Scientist: An arginine leads into a loop of glycine, leucine and valine on our target, Roundabout 1 from Desmophyllum pertusum. The binder is an antibody Fv, numbered sequentially along each chain.

The target sequence: MAVPPQFTETLDRVIKVTYNSVASISCRVFGFPAPTIVWSRGLVSLPQGRTTITNGTLNISNFSPQDSGTYQCKATNKLGYVRALTTLIYAKPGKNQ

The starting design: VH: QVQLVQSGAEVKKPGSSVKVSCKASGYTFTRYSMHWVRQAPGQGLEWIGYILPRNDATEYNQKFKDKATITADESTNTAYMELSSLRSEDTAVYYCARLDDGFAYWGQGTLVTVSS VL: DIQMTQSPSTLSASVGDRVTITCSASSSVEYYHWYQQKPGKAPKLLIYTVDFLQSGVPARFSGSGSGTEFTLTISSLQPDDFATYYCHQTDDTPLTFGQGTKVEVK

A model of the two together, with the target as the first chain:
């Protein structure tokens, strides 16, 4: 039976990412037919050559301060969509507490 | 140090056109959309439209689609907005702004005065 | 089109007052921002995406809200804070602003 998209895990509202690391954010969704997942940053382009999206997981390699911002995961099937935001914030290298 | 520097004030007659420039520096020009916002004297802010310089994609507020034409030149990191068939109600300050989550960076504004 | 309605249109206040400005969207938005503008100057981003404080903005400014109802709060008004404030949404084009709230000396 068809099921509209629904999040199976809550997306963290804020994620701190250190300089030059990999940011990895997973958008975990259930639906039938299986939803199509799209990551975007509003009207800002995702980092060219440093972004991959695999199985709903956004990866940004070599994270830099310009990559800080609010990203959206949107999951869509023929019954509708859900979306969630997560804000990636550059954190200077140093002590992690 | 992101900077947006706009062209100077213009005084125009009704029926003419004007082209306002917005020169960007301190960031990768093609990565961010460039937006235009107007403010008539004593009035609030109105969004006109944007261009994404990487592929020249544009979108306009329906109110301005027959009035404004937005372009960009990657070789000079400059966005342009041309206003056609000027009327007195087009008198306003026109701003360029770079969109991050919100408009974090604005040009200084260009006053366009349309008078007979 | 998403309409943004600010309240109040004008607010008289004294230094030290707590000031609250509200904005109502005609449909649910998530990319919601606040700007300050002084005469003859470009707007300045204060708060982005509901409640994130823009770099260099004093901590007395805060944002809150969700869905269609959003507020900007100045915890203790300073002389530099007499200005016009705008809410703004960037969820959908046209990227609409509220009509503005002028905060002026009582």
């Amino acid at each position: 039976m068809a099921v509209p998209p629904q999040f199976t895990e809550t997306l963290d509202r804020v994620i701190k990412v250190t300089y030059n690391s990999v940011a990895s954010i997973s958008c975990r969704v259930f639906g039938f037919p299986a939803p199509t997942i799209v990551w975007s940053r509003g009207l800002v382009s995702l980092p060219q050559g440093r972004t991959t999206i695999t199985n709903g997981t956004l990866n940004i390699s070599n994270f830099s301060p310009q990559d800080s911002g609010t990203y959206q995961c949107k999951a869509t099937n023929k019954l509708g969509y859900v979306r969630a935001l997560t804000t990636l914030i550059y954190a200077k290298p140093g002590k992690n507490q | 140090q992101v900077q947006l520097v706009q062209s100077g004030a213009e005084v125009k007659k009704p029926g003419s056109s004007v082209k306002v420039s917005c020169k960007a520096s301190g960031y990768t020009f093609t990565r961010y959309s460039m937006h235009w916002v107007r403010q008539a004297p004593g009035q609030g802010l109105e969004w006109i439209g944007y261009i994404l310089p990487r592929n020249d994609a544009t979108e306009y507020n329906q109110k301005f689609k027959d009035k404004a034409t937005i372009t960009a030149d990657e070789s000079t990191n400059t966005a342009y907005m041309e206003l056609s068939s000027l009327r007195s109600e087009d008198t306003a300050v026109y701003y360029c702004a770079r969109l991050d989550d919100g408009f974090a960076y604005w040009g200084q504004g260009t006053l366009v005065t349309v008078s007979s | 089109d998403i309409q943004m309605t600010q309240s109040p249109s004008t607010l008289s206040a004294s230094v030290g007052d707590r000031v609250t400005i509200t904005c109502s969207a005609s449909s649910s938005v998530e990319y919601y921002h606040w700007y300050q503008q002084k005469p003859g100057k470009a707007p300045k981003l204060l708060i982005y995406t509901v409640d994130f404080l823009q770099s260099g903005v004093p901590a007395r400014f805060s944002g809150s809200g969700s869905g269609t109802e959003f507020t900007l709060t100045i915890s203790s008004l300073q002389p530099d804070d007499f200005a016009t404030y705008y809410c703004h949404q960037t969820d959908d084009t046209p990227l609409t602003f509220g009509q503005g709230t002028k905060v002026e000396v009582k």

How does the antibody sit?

Colleague: The heavy chain covers the target loop following that arginine, R41, while the light chain lies across strands bearing target T70, R83 and L85. All structures and outcomes here come from a structural model, so they are plausible but unverified.

Scientist: What happens with heavy D100G, light F52I and light D92E?

Colleague: Predicted affinity is far higher, and this variant becomes the parent sequence. Heavy 100 only grazes the target either way, but neighbouring heavy D101 gains a salt bridge to target R41 and packs against G69. Removing the adjacent aspartate may help it settle there. Light I52 keeps phenylalanine's contact with target R13 but loses V14 and T87, and light 92 makes no lasting contact. Some heavy-chain contacts with target L43 and S45 disappear, and no single swap can take the credit.

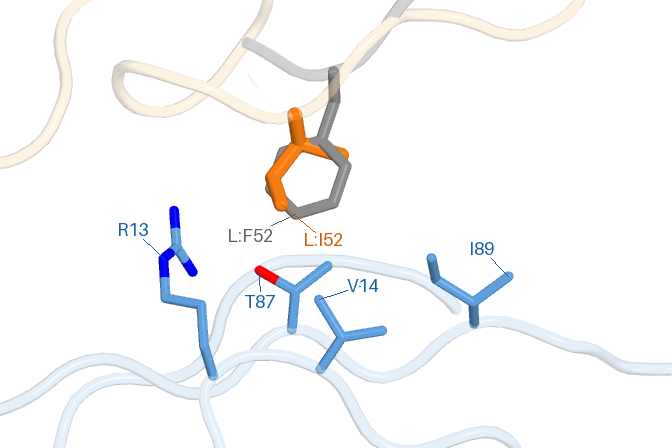
Light F52I near target R13, V14, T87 and I89, with the old side chain gray, the new one orange and target residues blue. These views use one predicted model apiece and draw its polar contacts as dashes; only those that persist from model to model count as bonds in the text.

Scientist: How about heavy R54H with light S28V, T49G and L95F?

Colleague: That variant is predicted to bind far worse, and the model cannot place it reliably. In the parent sequence, light T49 hydrogen-bonds to target R13 and T70 and packs against T70, whereas the other three residues only brush the target. Glycine has neither threonine's hydroxyl nor its methyl, making that swap the likeliest cause.

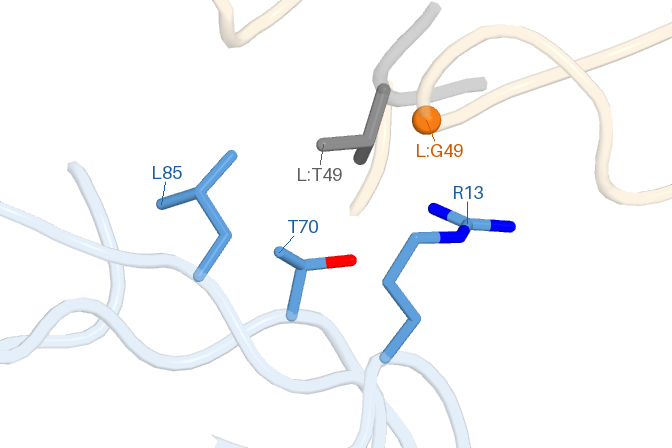
Light T49G beside target R13, T70 and L85.

Scientist: And heavy A57K and G100D with light D51S?

Colleague: It underperforms in silico. Light S51 gives up aspartate's salt bridge to target R13, and light I52 stops packing there too. Heavy 57 stays out of contact, and heavy 100 still only skims target R41 and V44. Either the loosened hold on R13 or the restored acid next to heavy D101 could be responsible.

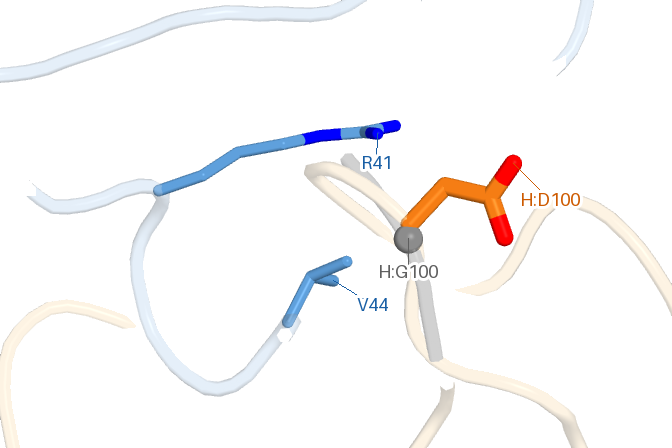
Heavy G100D beside target R41 and V44.

Scientist: What do heavy G100L, light T90N and light L95W do?

Colleague: They are predicted to bind better together, so all three enter the parent sequence. Heavy L100 packs against target R41 and V44, which glycine hardly reached. Leucine plausibly suits both the valine and the arginine's hydrocarbon stem. Light 90 and 95 make little contact before or after. Elsewhere, heavy Y50 replaces heavy L99 against target L43, and light Y31 gains a hydrogen bond to target Q72. Heavy R31 also moves away from the like-charged target R41.

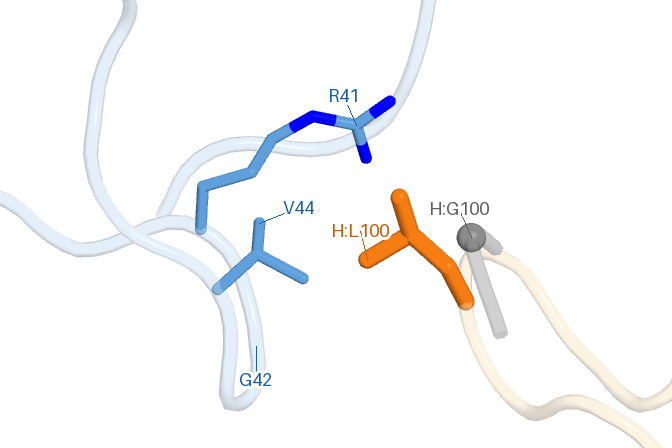
Heavy G100L beside target R41, G42 and V44.

Scientist: Take heavy Y32H and D101N with light Y31E.

Colleague: Predicted affinity is much lower, with no dependable binding pose. Asparagine lacks the charge that heavy D101 pairs with target R41. Glutamate removes the light Y31 ring from target Q72 and L85, and histidine offers target V44 a smaller, more polar partner than heavy Y32. Any of these could contribute.

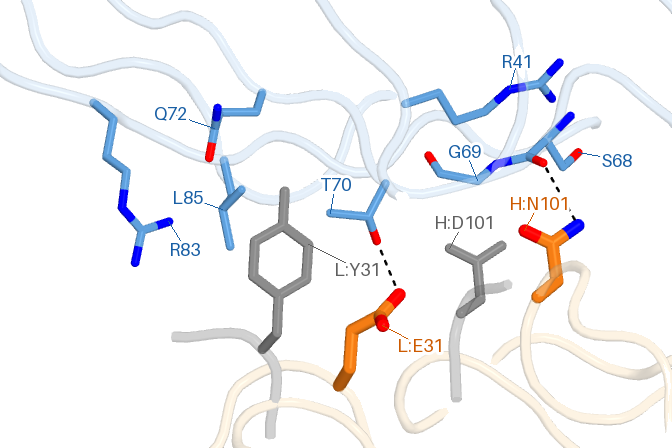
Heavy D101N and light Y31E near target R41, T70, Q72, R83 and L85.

Scientist: What if the heavy chain takes R31E, Y50S, L52Q and D101Y?

Colleague: The variant underperforms badly in silico, and its placement is uncertain. Tyrosine cannot reproduce heavy D101's salt bridge and may crowd the space by target G69. Heavy R31 had hydrogen-bonded to the backbone of target S45, while heavy Y50 and, faintly, L52 met target L43. Small or polar replacements probably cover that leucine poorly.

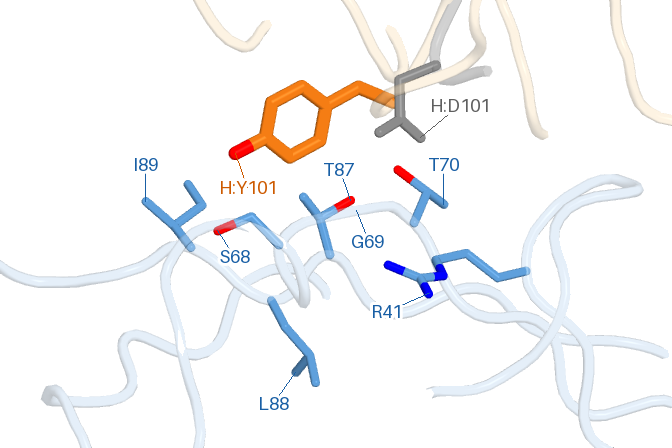
Heavy D101Y near target R41, S68, G69 and T70.

Scientist: How do heavy R31G, heavy S33M and light D91N fare?

Colleague: This combination is predicted to bind far worse, without a trustworthy pose. Light N91 neutralises an acid that paired with target R83. Glycine strips away heavy R31's side chain near target S45, and methionine adds bulk where heavy S33 just reached target L43. The lost charge is one reasonable suspect.

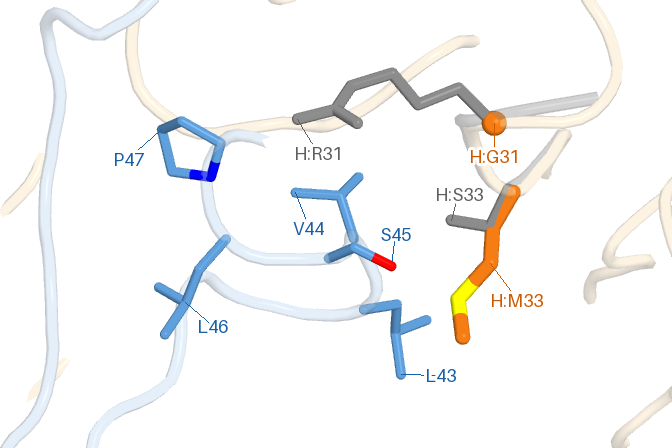
Heavy R31G and S33M, laid onto the earlier design's pose, by target L43, V44, S45, L46 and P47.

Scientist: Consider heavy Y32F with light E30W and D91W.

Colleague: Predicted affinity is far lower, and no clear pose emerges. Light E30 and D91 both formed salt bridges with target R83, and E30 also lay against target L85. Tryptophans remove both charges and add considerable bulk. That seems more disruptive than heavy Y32F, which retains a ring that could meet target V44.

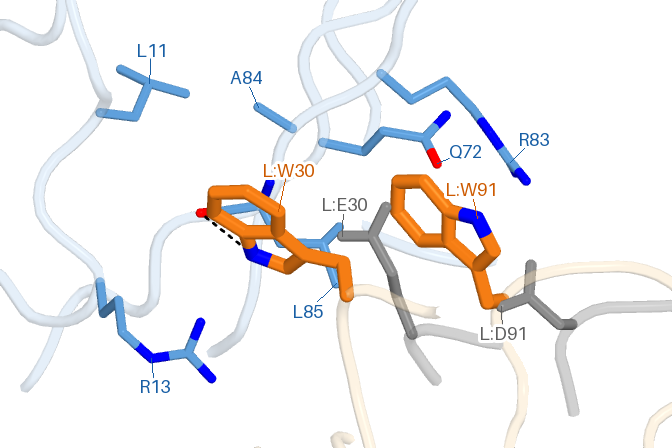
Light E30W and D91W near target Q72, R83 and L85.

Scientist: What about heavy L100D with light V29I and Y31L?

Colleague: It underperforms by a wide margin in silico, although it still has a pose. Heavy D100 merely grazes target R41 and V44, where leucine packed, so placing an acid near that arginine appears insufficient. Light L31 keeps the contact with target L85 but loses tyrosine's hydrogen bond and packing with Q72. Light 29 makes no stable contact either way.

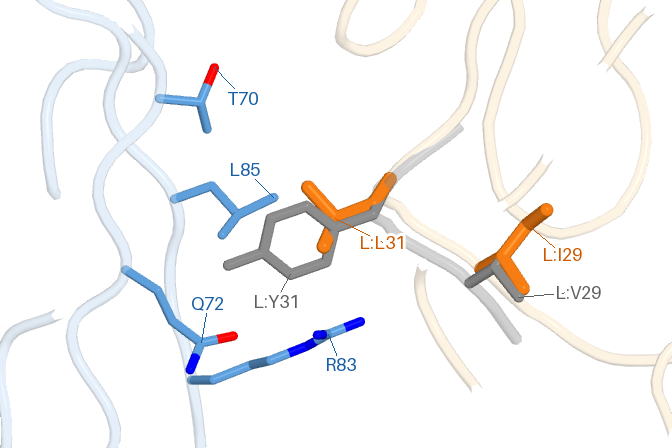
Light Y31L and V29I near target T70, Q72, R83 and L85.

Scientist: Suppose we combine heavy Y50L and L100F with light T49F and D51G.

Colleague: The result is predicted to bind much worse, and the model finds no convincing arrangement. Light F49 cannot make threonine's hydrogen bond to target T70, and light G51 cannot pair with target R13. The heavy swaps reshape the side chains resting on target L43, R41 and V44. The new rings may fit poorly, but the causes cannot be separated.

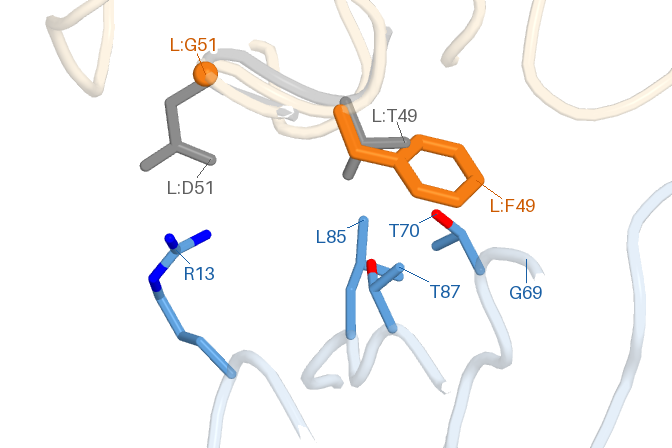
Light T49F and D51G, laid onto the earlier design's pose, near target R13, G69, T70, L85 and T87.

Scientist: And heavy D56G with light Y32V, V50I and D51S?

Colleague: This variant outperforms the parent sequence in silico, and all four swaps carry forward. Light S51 loses the salt bridge to target R13, and the other positions have no persistent contact before or after, so the contacts don't explain the gain. D51S also appeared in a variant that underperformed, but here the bridge looks dispensable.

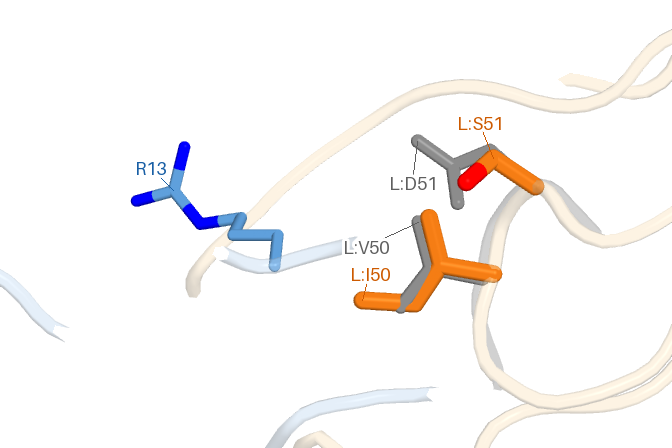
Light D51S and V50I with target R13.

Scientist: How does heavy R31I do with light Y31K and Y48R?

Colleague: Its predicted affinity is much lower, and the pose is unresolved. In this parent sequence, heavy R31 rests against target V44, light Y31 against target Q72 and L85, and the framework residue light Y48 against target T87. Replacing both tyrosines with positive side chains probably sacrifices packing and may repel this arginine-rich surface.

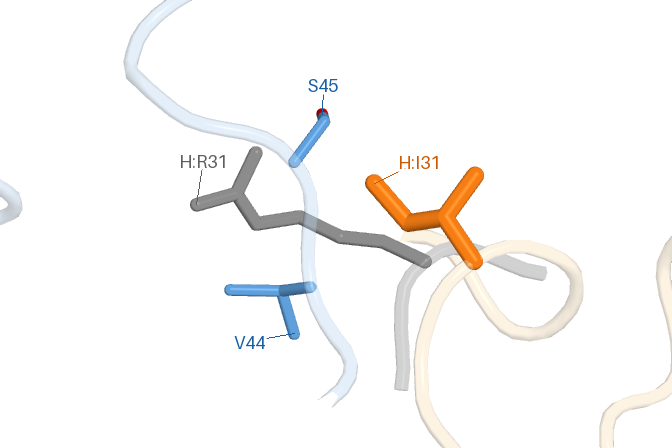
Heavy R31I, laid onto the earlier design's pose, beside target V44 and S45.

Scientist: What comes of heavy L100I and D101T with light T49V?

Colleague: They underperform severely in silico, leaving no reliable pose. Heavy T101 lacks the charge for target R41. Light V49 mimics threonine's shape without the hydroxyl that can bond to target T70. Isoleucine branches closer to the backbone than heavy L100 and may meet target V44 differently. Similar size evidently doesn't guarantee a fit.

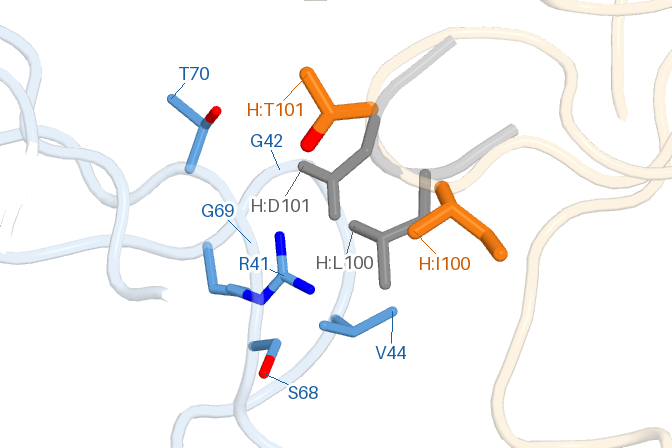
Heavy D101T and L100I, laid onto the earlier design's pose, near target R41, V44, G69 and T70.

Scientist: Then heavy L100D with light E30D, Y31L and I52F?

Colleague: That variant is predicted to bind worse. Light F52 extends isoleucine's contact with target T87 to V14 and I89, and light D30 preserves the contacts with target R83 and L85. However, heavy D100 loses the packing on target R41 and V44, and light L31 loses the bond to target Q72 and hardly reaches L85. Heavy R31 gains contacts with target S45 but approaches the like-charged R41. The losses apparently outweigh the gains.

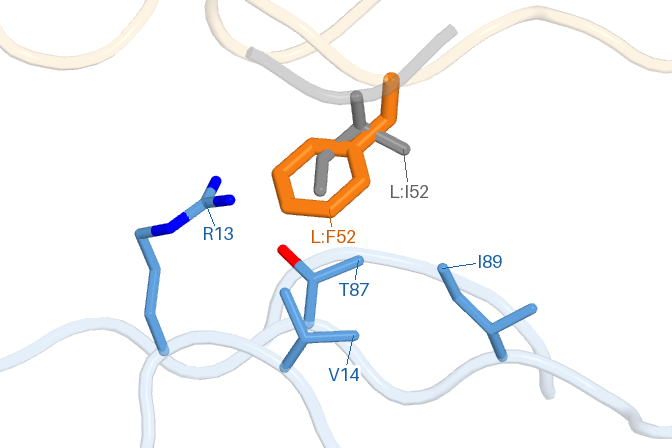
Light I52F near target R13, V14, T87 and I89.

Scientist: What about heavy L100Y with light Y48Q and T49L?

Colleague: Predicted affinity is far lower, with no well-defined pose. Light L49 cannot offer target T70 a side-chain hydrogen bond, and light Q48 removes the ring against target T87. Tyrosine may also be too bulky where heavy L100 met target R41 and V44.

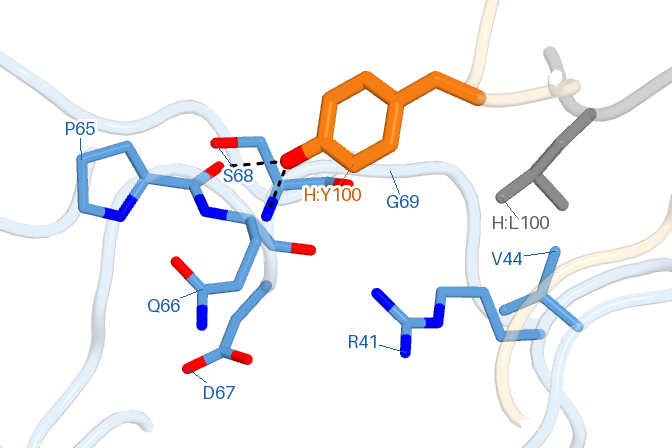
Heavy L100Y near target R41, V44 and the stretch from P65 to G69.

Scientist: Which design comes out best overall?

Colleague: The one combining heavy D56G and D100L with light Y32V, V50I, D51S, F52I, T90N, D92E and L95W. It is predicted to bind far better than the start, and its interface is modelled with confidence.

Its sequence: VH: QVQLVQSGAEVKKPGSSVKVSCKASGYTFTRYSMHWVRQAPGQGLEWIGYILPRNGATEYNQKFKDKATITADESTNTAYMELSSLRSEDTAVYYCARLLDGFAYWGQGTLVTVSS VL: DIQMTQSPSTLSASVGDRVTITCSASSSVEYVHWYQQKPGKAPKLLIYTISILQSGVPARFSGSGSGTEFTLTISSLQPDDFATYYCHQNDETPWTFGQGTKVEVK

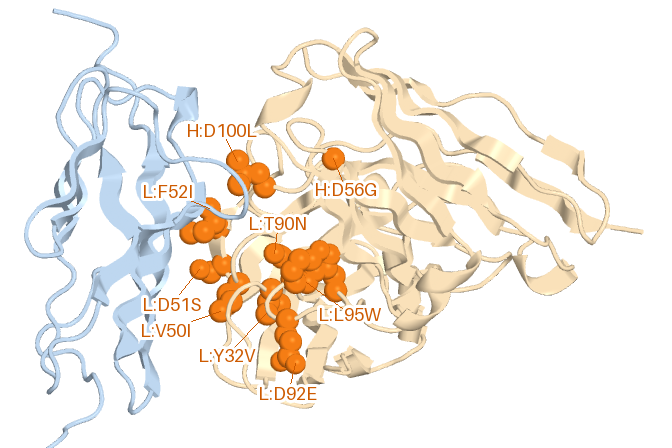
The final complex, with the target pale blue, the binder pale orange and side chains that differ from the start as orange spheres.

Scientist: So what does this target want from a binder?

Colleague: The predictions favor acids facing its arginines: heavy D101 for target R41, and light E30 and D91 for target R83. They favor leucine at heavy 100 against target R41 and V44, a small hydroxyl-bearing residue at light 49 for target T70, and tyrosine at light 31 for target Q72 and L85. Heavy R31, Y32 and Y50 cover target V44 and L43, while light Y48 and I52 cover target T87.

They disfavor neutralising those acids, putting aspartate or a large ring at heavy 100, removing the hydroxyl at light 49, and replacing the contacting tyrosines. Because the swaps always come in groups, each preference remains an inference.